Reshaping a nanobody against a Geosporobacter phosphohydrolase

The target was a phosphohydrolase from Geosporobacter, or possibly one domain of it: MSIPSRKAALEMLLEAGQRNPGPWVEHSLNVAKAAEAIAKAYTKLDAEKAYILGCLHDIGRREGKTKLRHIIDGYDYLMKKGCTECARICLTHSFLLKDVEEALAENDCTDAETAFIQDFITKINYDDYDHLIQLCDGLALPSSLCIIEKRLVQNAIKKGVNELSVHKWKKELELKTYFEEQIGQSIYRLLPEFADSIYQ

The binder was a 120-residue nanobody, which started as: QVQLQESGGGLVQPGGSLRLSCAASGSTSSIYAMGWYRQAPGKQREQVATIGFFGTTDYADSVKGRFTISRDNAKNTVYLQMNSLKPEDTAVYYCNAGSKVDGLPKTESWGQGTQVTVSS

This is the structural model for those sequences.
Amino acid sequence: MSIPSRKAALEMLLEAGQRNPGPWVEHSLNVAKAAEAIAKAYTKLDAEKAYILGCLHDIGRREGKTKLRHIIDGYDYLMKKGCTECARICLTHSFLLKDVEEALAENDCTDAETAFIQDFITKINYDDYDHLIQLCDGLALPSSLCIIEKRLVQNAIKKGVNELSVHKWKKELELKTYFEEQIGQSIYRLLPEFADSIYQ
Amino acid sequence: QVQLQESGGGLVQPGGSLRLSCAASGSTSSIYAMGWYRQAPGKQREQVATIGFFGTTDYADSVKGRFTISRDNAKNTVYLQMNSLKPEDTAVYYCNAGSKVDGLPKTESWGQGTQVTVSS
Repeated sequence: MSIPSRKAALEMLLEAGQRNPGPWVEHSLNVAKAAEAIAKAYTKLDAEKAYILGCLHDIGRREGKTKLRHIIDGYDYLMKKGCTECARICLTHSFLLKDVEEALAENDCTDAETAFIQDFITKINYDDYDHLIQLCDGLALPSSLCIIEKRLVQNAIKKGVNELSVHKWKKELELKTYFEEQIGQSIYRLLPEFADSIYQ
Repeated sequence: QVQLQESGGGLVQPGGSLRLSCAASGSTSSIYAMGWYRQAPGKQREQVATIGFFGTTDYADSVKGRFTISRDNAKNTVYLQMNSLKPEDTAVYYCNAGSKVDGLPKTESWGQGTQVTVSS
């Protein structure tokens, strides 16, 4: 079974949060919530699967205060569990341009691990679930959801930018437009938290 | 097509230590995880410890702090260091490997098992 049940995924996330407490747990639930909402409106996607993929995308943070390495640790953990589609999302959710250099987090992976990540994302053809979680990761604060434009500015202020940042931002906004075209409305209408984020 | 050879089992007194080894051969390039399971008489097989290709580990609650799994990727060998052994650890220990090849279903391979007996 390449995707666990919703119950199993939530149990895994809660165990991971006990192992390494932090805002990343609530962030993961917010990604899951946004992914589920979009998938409910986009009939080609399975909303239950979207929730589960969002729930587990950062599970590698259970290993402690790591930077980029959390994507490798999540892949490794989920492969051990036989959750191969979830493991894929751990590797793909951060790389909209299929380039490991687009990450702003410090690269705490070895050269061999970095090469593995790059090879994986180069060879894989992203599907709607990869793109969905890439988008939803950009919609989630630790404690709430927000509009992507606010999230992008906050990240730039907090973490700075690199030479790929504008290209990545363009791709994130293209993903938003793509899903809005599929569902026939603004994604910001799907959950009140998006509109509420404008007034905060 | 992955063959697993266990070694290191035996008889030990309570409080003692053993180190199990499991060497993988054959189509080893597709192995994404290896681990140890155990089965006591009349009981179901249970996971003891697993290790991913990139070094993440998981342990059964009953062995945390006493058992340590490690892996030598160059040798395709996984080890289980078992310290502070208790009679409850008496079981046949099985090595397991998970393999995935692009475009094919994942597969599992099992060793034949090695007996660990903890008794005074």

The site was mostly helical, with charged target residues such as R62, D76 and K80 alongside I72, Y75, M79 and F116. The nanobody met it with CDR2 and parts of CDR1 and CDR3. Numbering runs sequentially along each chain, without an antibody scheme. All structures and binding effects here were computed, and none was measured.

A script chose each round's edits and applied them to the parent sequence, the best design up to that point.

Round 1. With Y32L in CDR1 and T57Q in CDR2, predicted affinity fell sharply. Binder Y32 had packed on target M79, while binder T57 only grazed target R19 and K80. The variant could not be placed reliably. Losing the aromatic ring was a plausible cause, though the edits were not separated. Both were dropped.

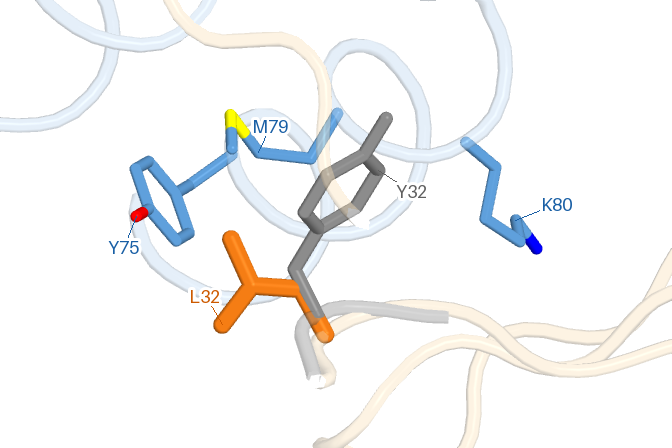
Y32L, overlaid on the parent's pose near target Y75, M79 and K80, with the old side chain gray, the new one orange and target residues blue. Here and below, any dashes link polar atoms that lie close in one sampled model; the description keeps to bonds found in a majority of the models.

Round 2. T57Q came paired with K106P in CDR3, and predicted affinity increased. Binder Q57 stayed as peripheral as threonine, while position 106 went from packing on target G82 to brushing T84. These contacts did not explain the gain, but the tolerance of Q57 pointed to Y32L as the earlier problem. Both edits entered the parent sequence.

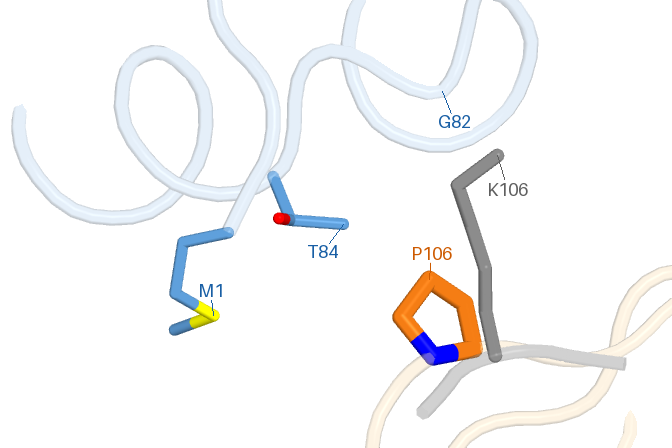
K106P beside target G82 and T84.

Round 3. F53R and T56S in CDR2, with D102E in CDR3, left predicted affinity about the same. Binder R53 kept the backbone hydrogen bond to target D76 and added packing on F116. Serine preserved position 56's hydrogen bonds to target D76 and K80 but lost packing on E63 and D73. Position 102 still had no steady partner. Elsewhere, binder K100 reached target T84, and binder D58 lost its salt bridge to target R62. Gains and losses may have cancelled, and the parent sequence stood.

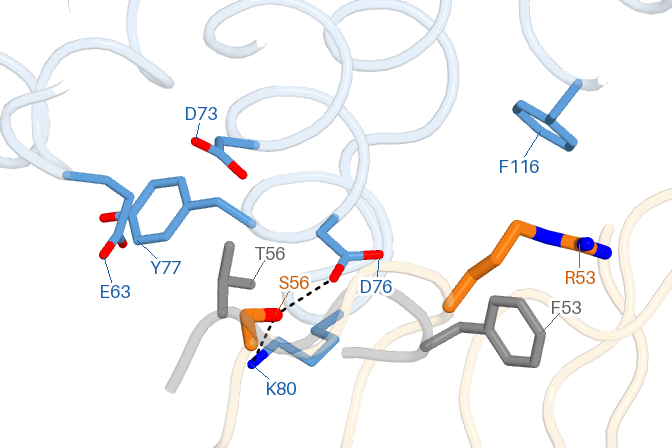
T56S and F53R with target E63, D73, D76, K80 and F116.

Round 4. A33Q in CDR1 plus T56Y made little difference to predicted binding. Binder Q33 loosened alanine's packing on target K80. Y56 lay against target D76, Y77 and K80, but kept only the backbone hydrogen bond to D76. Binder Q47 and T50 picked up hydrogen bonds to K80, perhaps compensating, and binder F53 packed on target F116. The salt bridge to target R62 was lost again. Neither edit was kept.

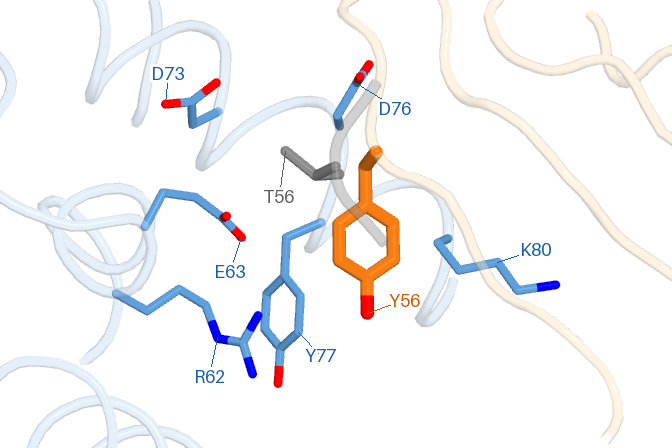
T56Y among target E63, D73, D76, Y77 and K80.

Round 5. The variant carrying I51M and D58N, both in CDR2, was predicted to bind far worse. Binder I51 had hardly reached target K80, whereas D58 had formed salt bridges with target R62 and K80 and packed on Y77. No dependable pose emerged. Removing the negative charge was the likelier cause, although methionine might have disturbed the loop's support. Both were discarded.

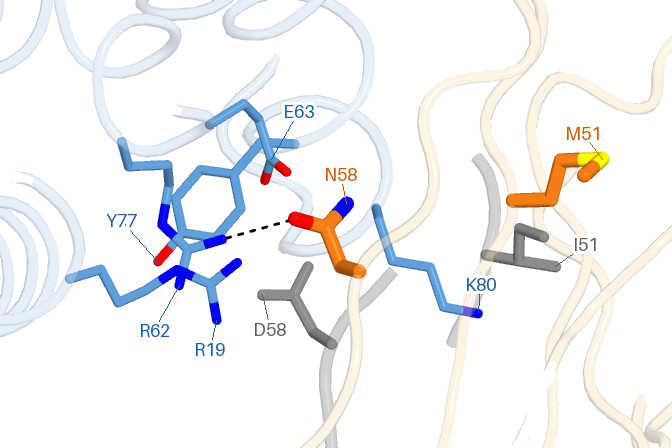
D58N and I51M near target R62, Y77 and K80.

Round 6. Y32F, T50L and F54M together brought a large drop in predicted affinity and were set aside. In the parent sequence, binder F54 in CDR2 packed among target I72, Y75, D76, E113 and F116, a space that flexible methionine might fill poorly. The other edits removed a hydroxyl from the side chain meeting target M79 and added bulk near K80. Without a trustworthy pose, blame could not be assigned.

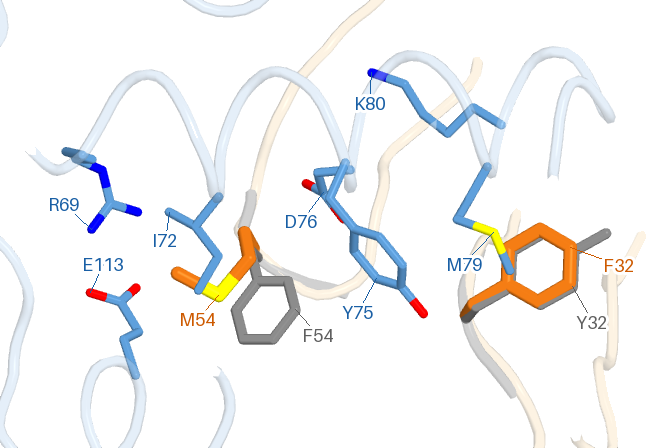
F54M and Y32F, overlaid on the parent's pose near target I72, Y75, D76 and M79.

Round 7. After Y32G and F53L, predicted affinity decreased steeply. Binder L53 retained the backbone hydrogen bond to target D76, and binder T50 gained packing on target K80, but glycine at 32 lost hold of target M79. Since position 53 had already accepted arginine, the missing tyrosine was the stronger suspect. The parent sequence was unchanged.

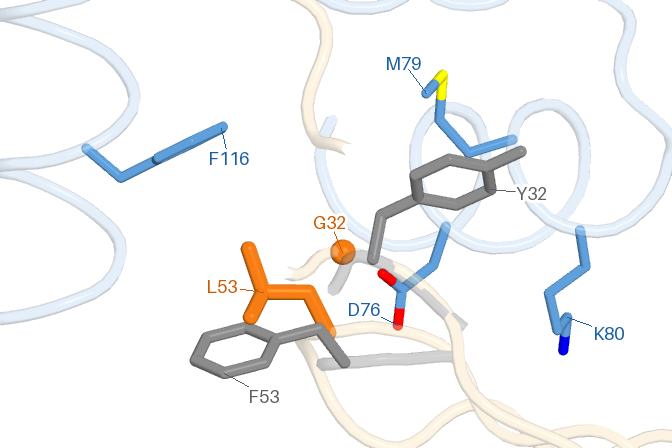
F53L and Y32G with target D76, M79 and F116.

Round 8. The CDR2 edits G52A, T56S and D58E produced a design predicted to bind much worse, and none was retained. Its pose was uncertain. Binder G52 had sat just within reach of target D76 and K80, where even a methyl group might crowd the loop. Serine at 56 had been tolerated before, but the longer glutamate at 58 might also have upset the salt bridges.

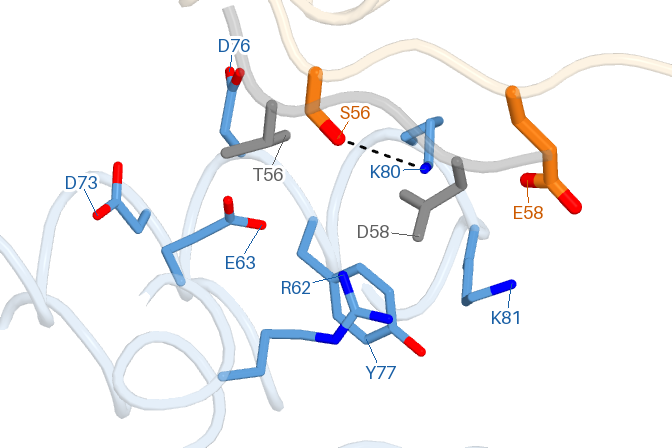
T56S and D58E near target R62, D76, Y77 and K80.

Round 9. Combining Y32L with F54Y lowered predicted affinity greatly. Leucine removed the ring that had rested on target M79, while tyrosine added a hydroxyl to the ring lying among target I72, Y75 and F116. No reliable pose was found. Y32L was already suspect, so this said little about F54Y itself. Both were dropped.

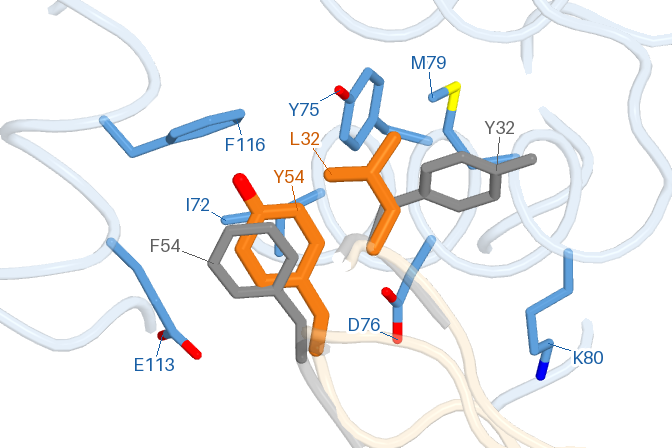
F54Y and Y32L, overlaid on the parent's pose near target I72, Y75, M79 and F116.

Round 10. With G52L, F54K and T56S, the nanobody was predicted to bind far worse. Lysine put a charge where binder F54 had made largely nonpolar contacts, and leucine added bulk beside target D76 and K80. Either could have mattered more than the shortened side chain at 56, but the placement was too uncertain to tell. The parent sequence remained.

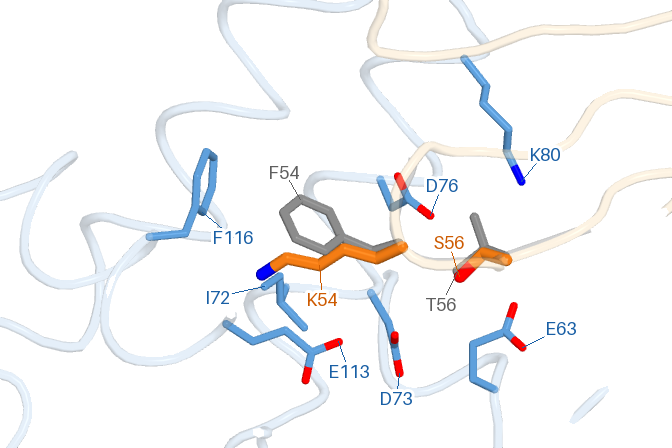
F54K and T56S, overlaid on the parent's pose near target I72, D76, K80 and F116.

Round 11. Y32R, F54Y and G55P sent predicted affinity down sharply. Besides altering the aromatic contacts at 32 and 54, they placed proline where binder G55's backbone had hydrogen-bonded to target D76. Proline lacks a backbone NH and restricts loop shape, so it may have contributed. This variant also lacked a credible pose and was discarded.

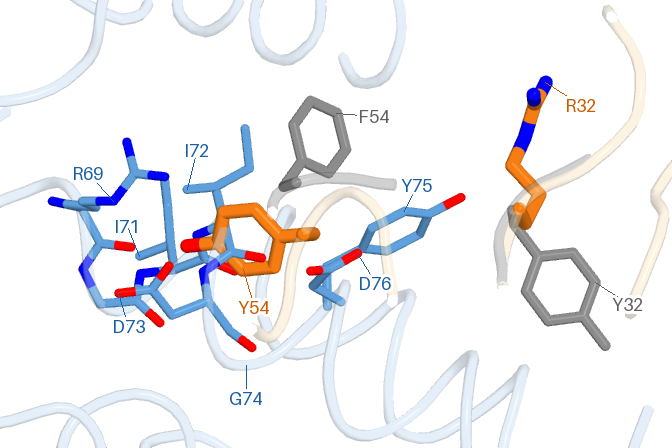
F54Y and Y32R, overlaid on the parent's pose near target I72, Y75 and D76.

Round 12. Reverting with Q57T and adding D58E left predicted affinity essentially level. Position 57 stayed marginal. Binder E58 kept the salt bridge to target R62 and the packing on Y77, but lost the bridge to K80 and approached the like charge of E63. Glutamate's tolerance here made G52A the leading suspect in round 8. Neither edit was adopted.

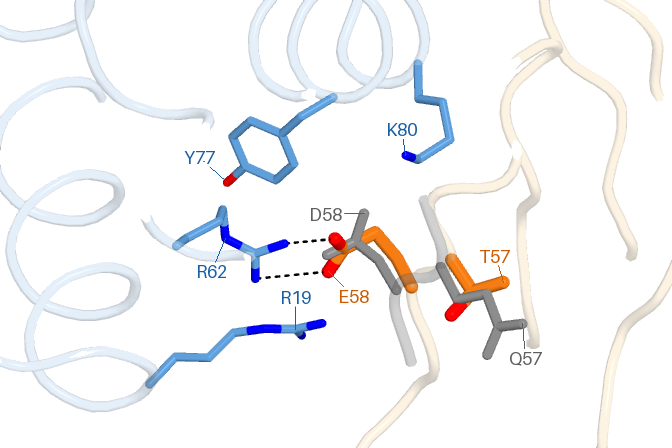
D58E and Q57T with target R19, R62, Y77 and K80.

Round 13. Predicted affinity rose with T50V and F53E. Binder T50 had only skimmed target K80, whereas valine packed on it, plausibly because a nonpolar side chain suits lysine's hydrocarbon stem. Binder E53 simply kept the backbone hydrogen bond to target D76. The individual contributions were unresolved, and both edits joined the parent sequence.

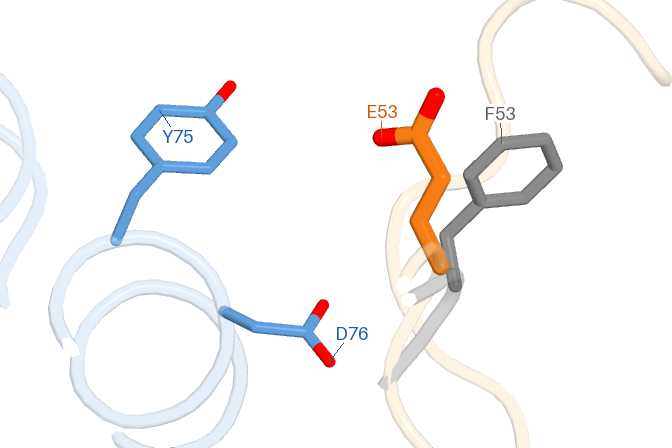
F53E beside target Y75 and D76.

Round 14. V50Q and F54R caused a large decrease in predicted affinity. Glutamine made the binder's contact with target K80 polar, and arginine replaced the ring packed against target I72, Y75 and F116. Lost hydrophobic packing was a reasonable guess, with no firm pose to confirm it. Both edits were dropped.

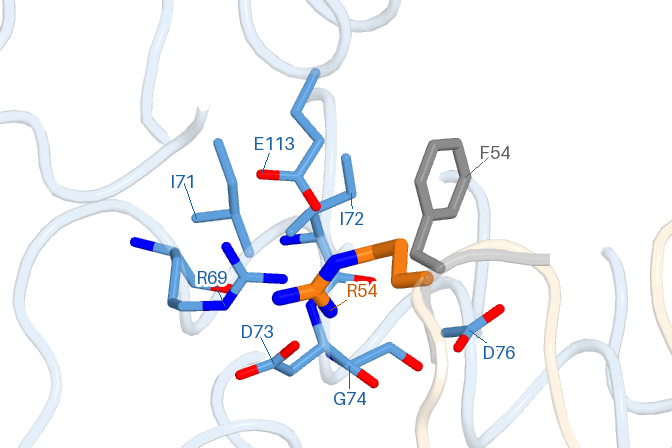
F54R, overlaid on the parent's pose near target I72, D76 and E113.

Round 15. The design with V50I, G55Y and P106I was predicted to bind better. Binder I50 still packed on target K80, and Y55 preserved the backbone hydrogen bond to target D76. Binder I106 packed on target G82 and T84, where proline had made only glancing contact. That fuller packing may have helped, though no edit was tested alone. All were kept.

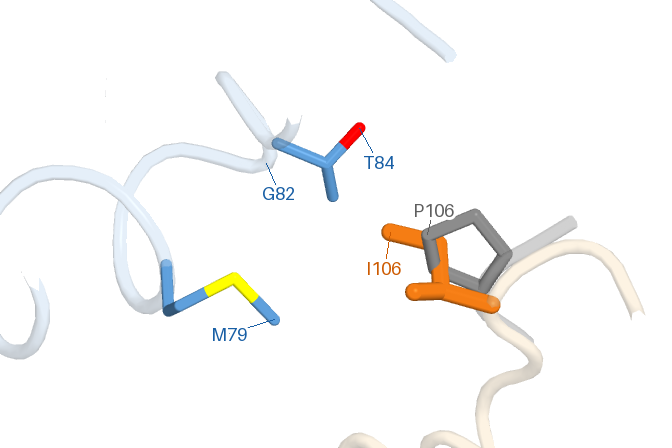
P106I beside target M79, G82 and T84.

This design was the best overall, predicted to bind far better than the start and with a confidently modelled interface. It carried T50I, F53E, G55Y, T57Q and K106I: QVQLQESGGGLVQPGGSLRLSCAASGSTSSIYAMGWYRQAPGKQREQVAIIGEFYTQDYADSVKGRFTISRDNAKNTVYLQMNSLKPEDTAVYYCNAGSKVDGLPITESWGQGTQVTVSS

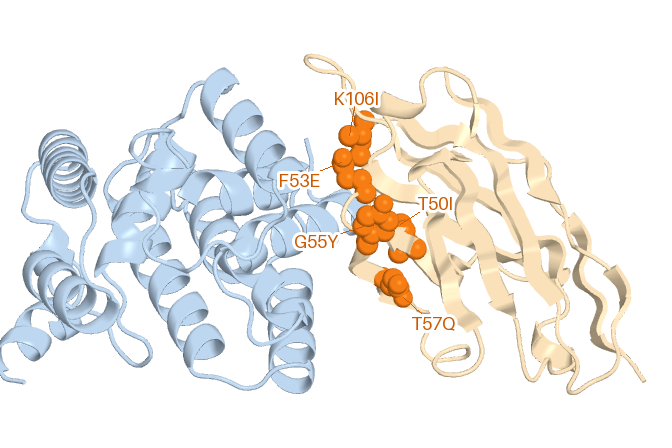
The final complex, with the target pale blue, the binder pale orange and side chains that differ from the start as orange spheres.

For this target, the predictions favored a CDR2 whose backbone at positions 53 to 56 hydrogen-bonded to target D76, with binder F54 packed among target I72, Y75 and F116 and binder Y32 on target M79. Every variant replacing either aromatic residue was predicted to bind far worse, although each carried other edits too.

Around target K80, they favored small A33, a branched nonpolar residue at 50, threonine at 56 and an acid at 58, which also reached target R62. Serine or tyrosine at 56 was tolerated without a net gain. Isoleucine at binder 106 suited target G82 and T84, while binder positions 53 and 57 accepted varied side chains. The changes to avoid, on this combined evidence, were replacing Y32 or F54, enlarging G52, neutralizing D58 and putting proline at 55.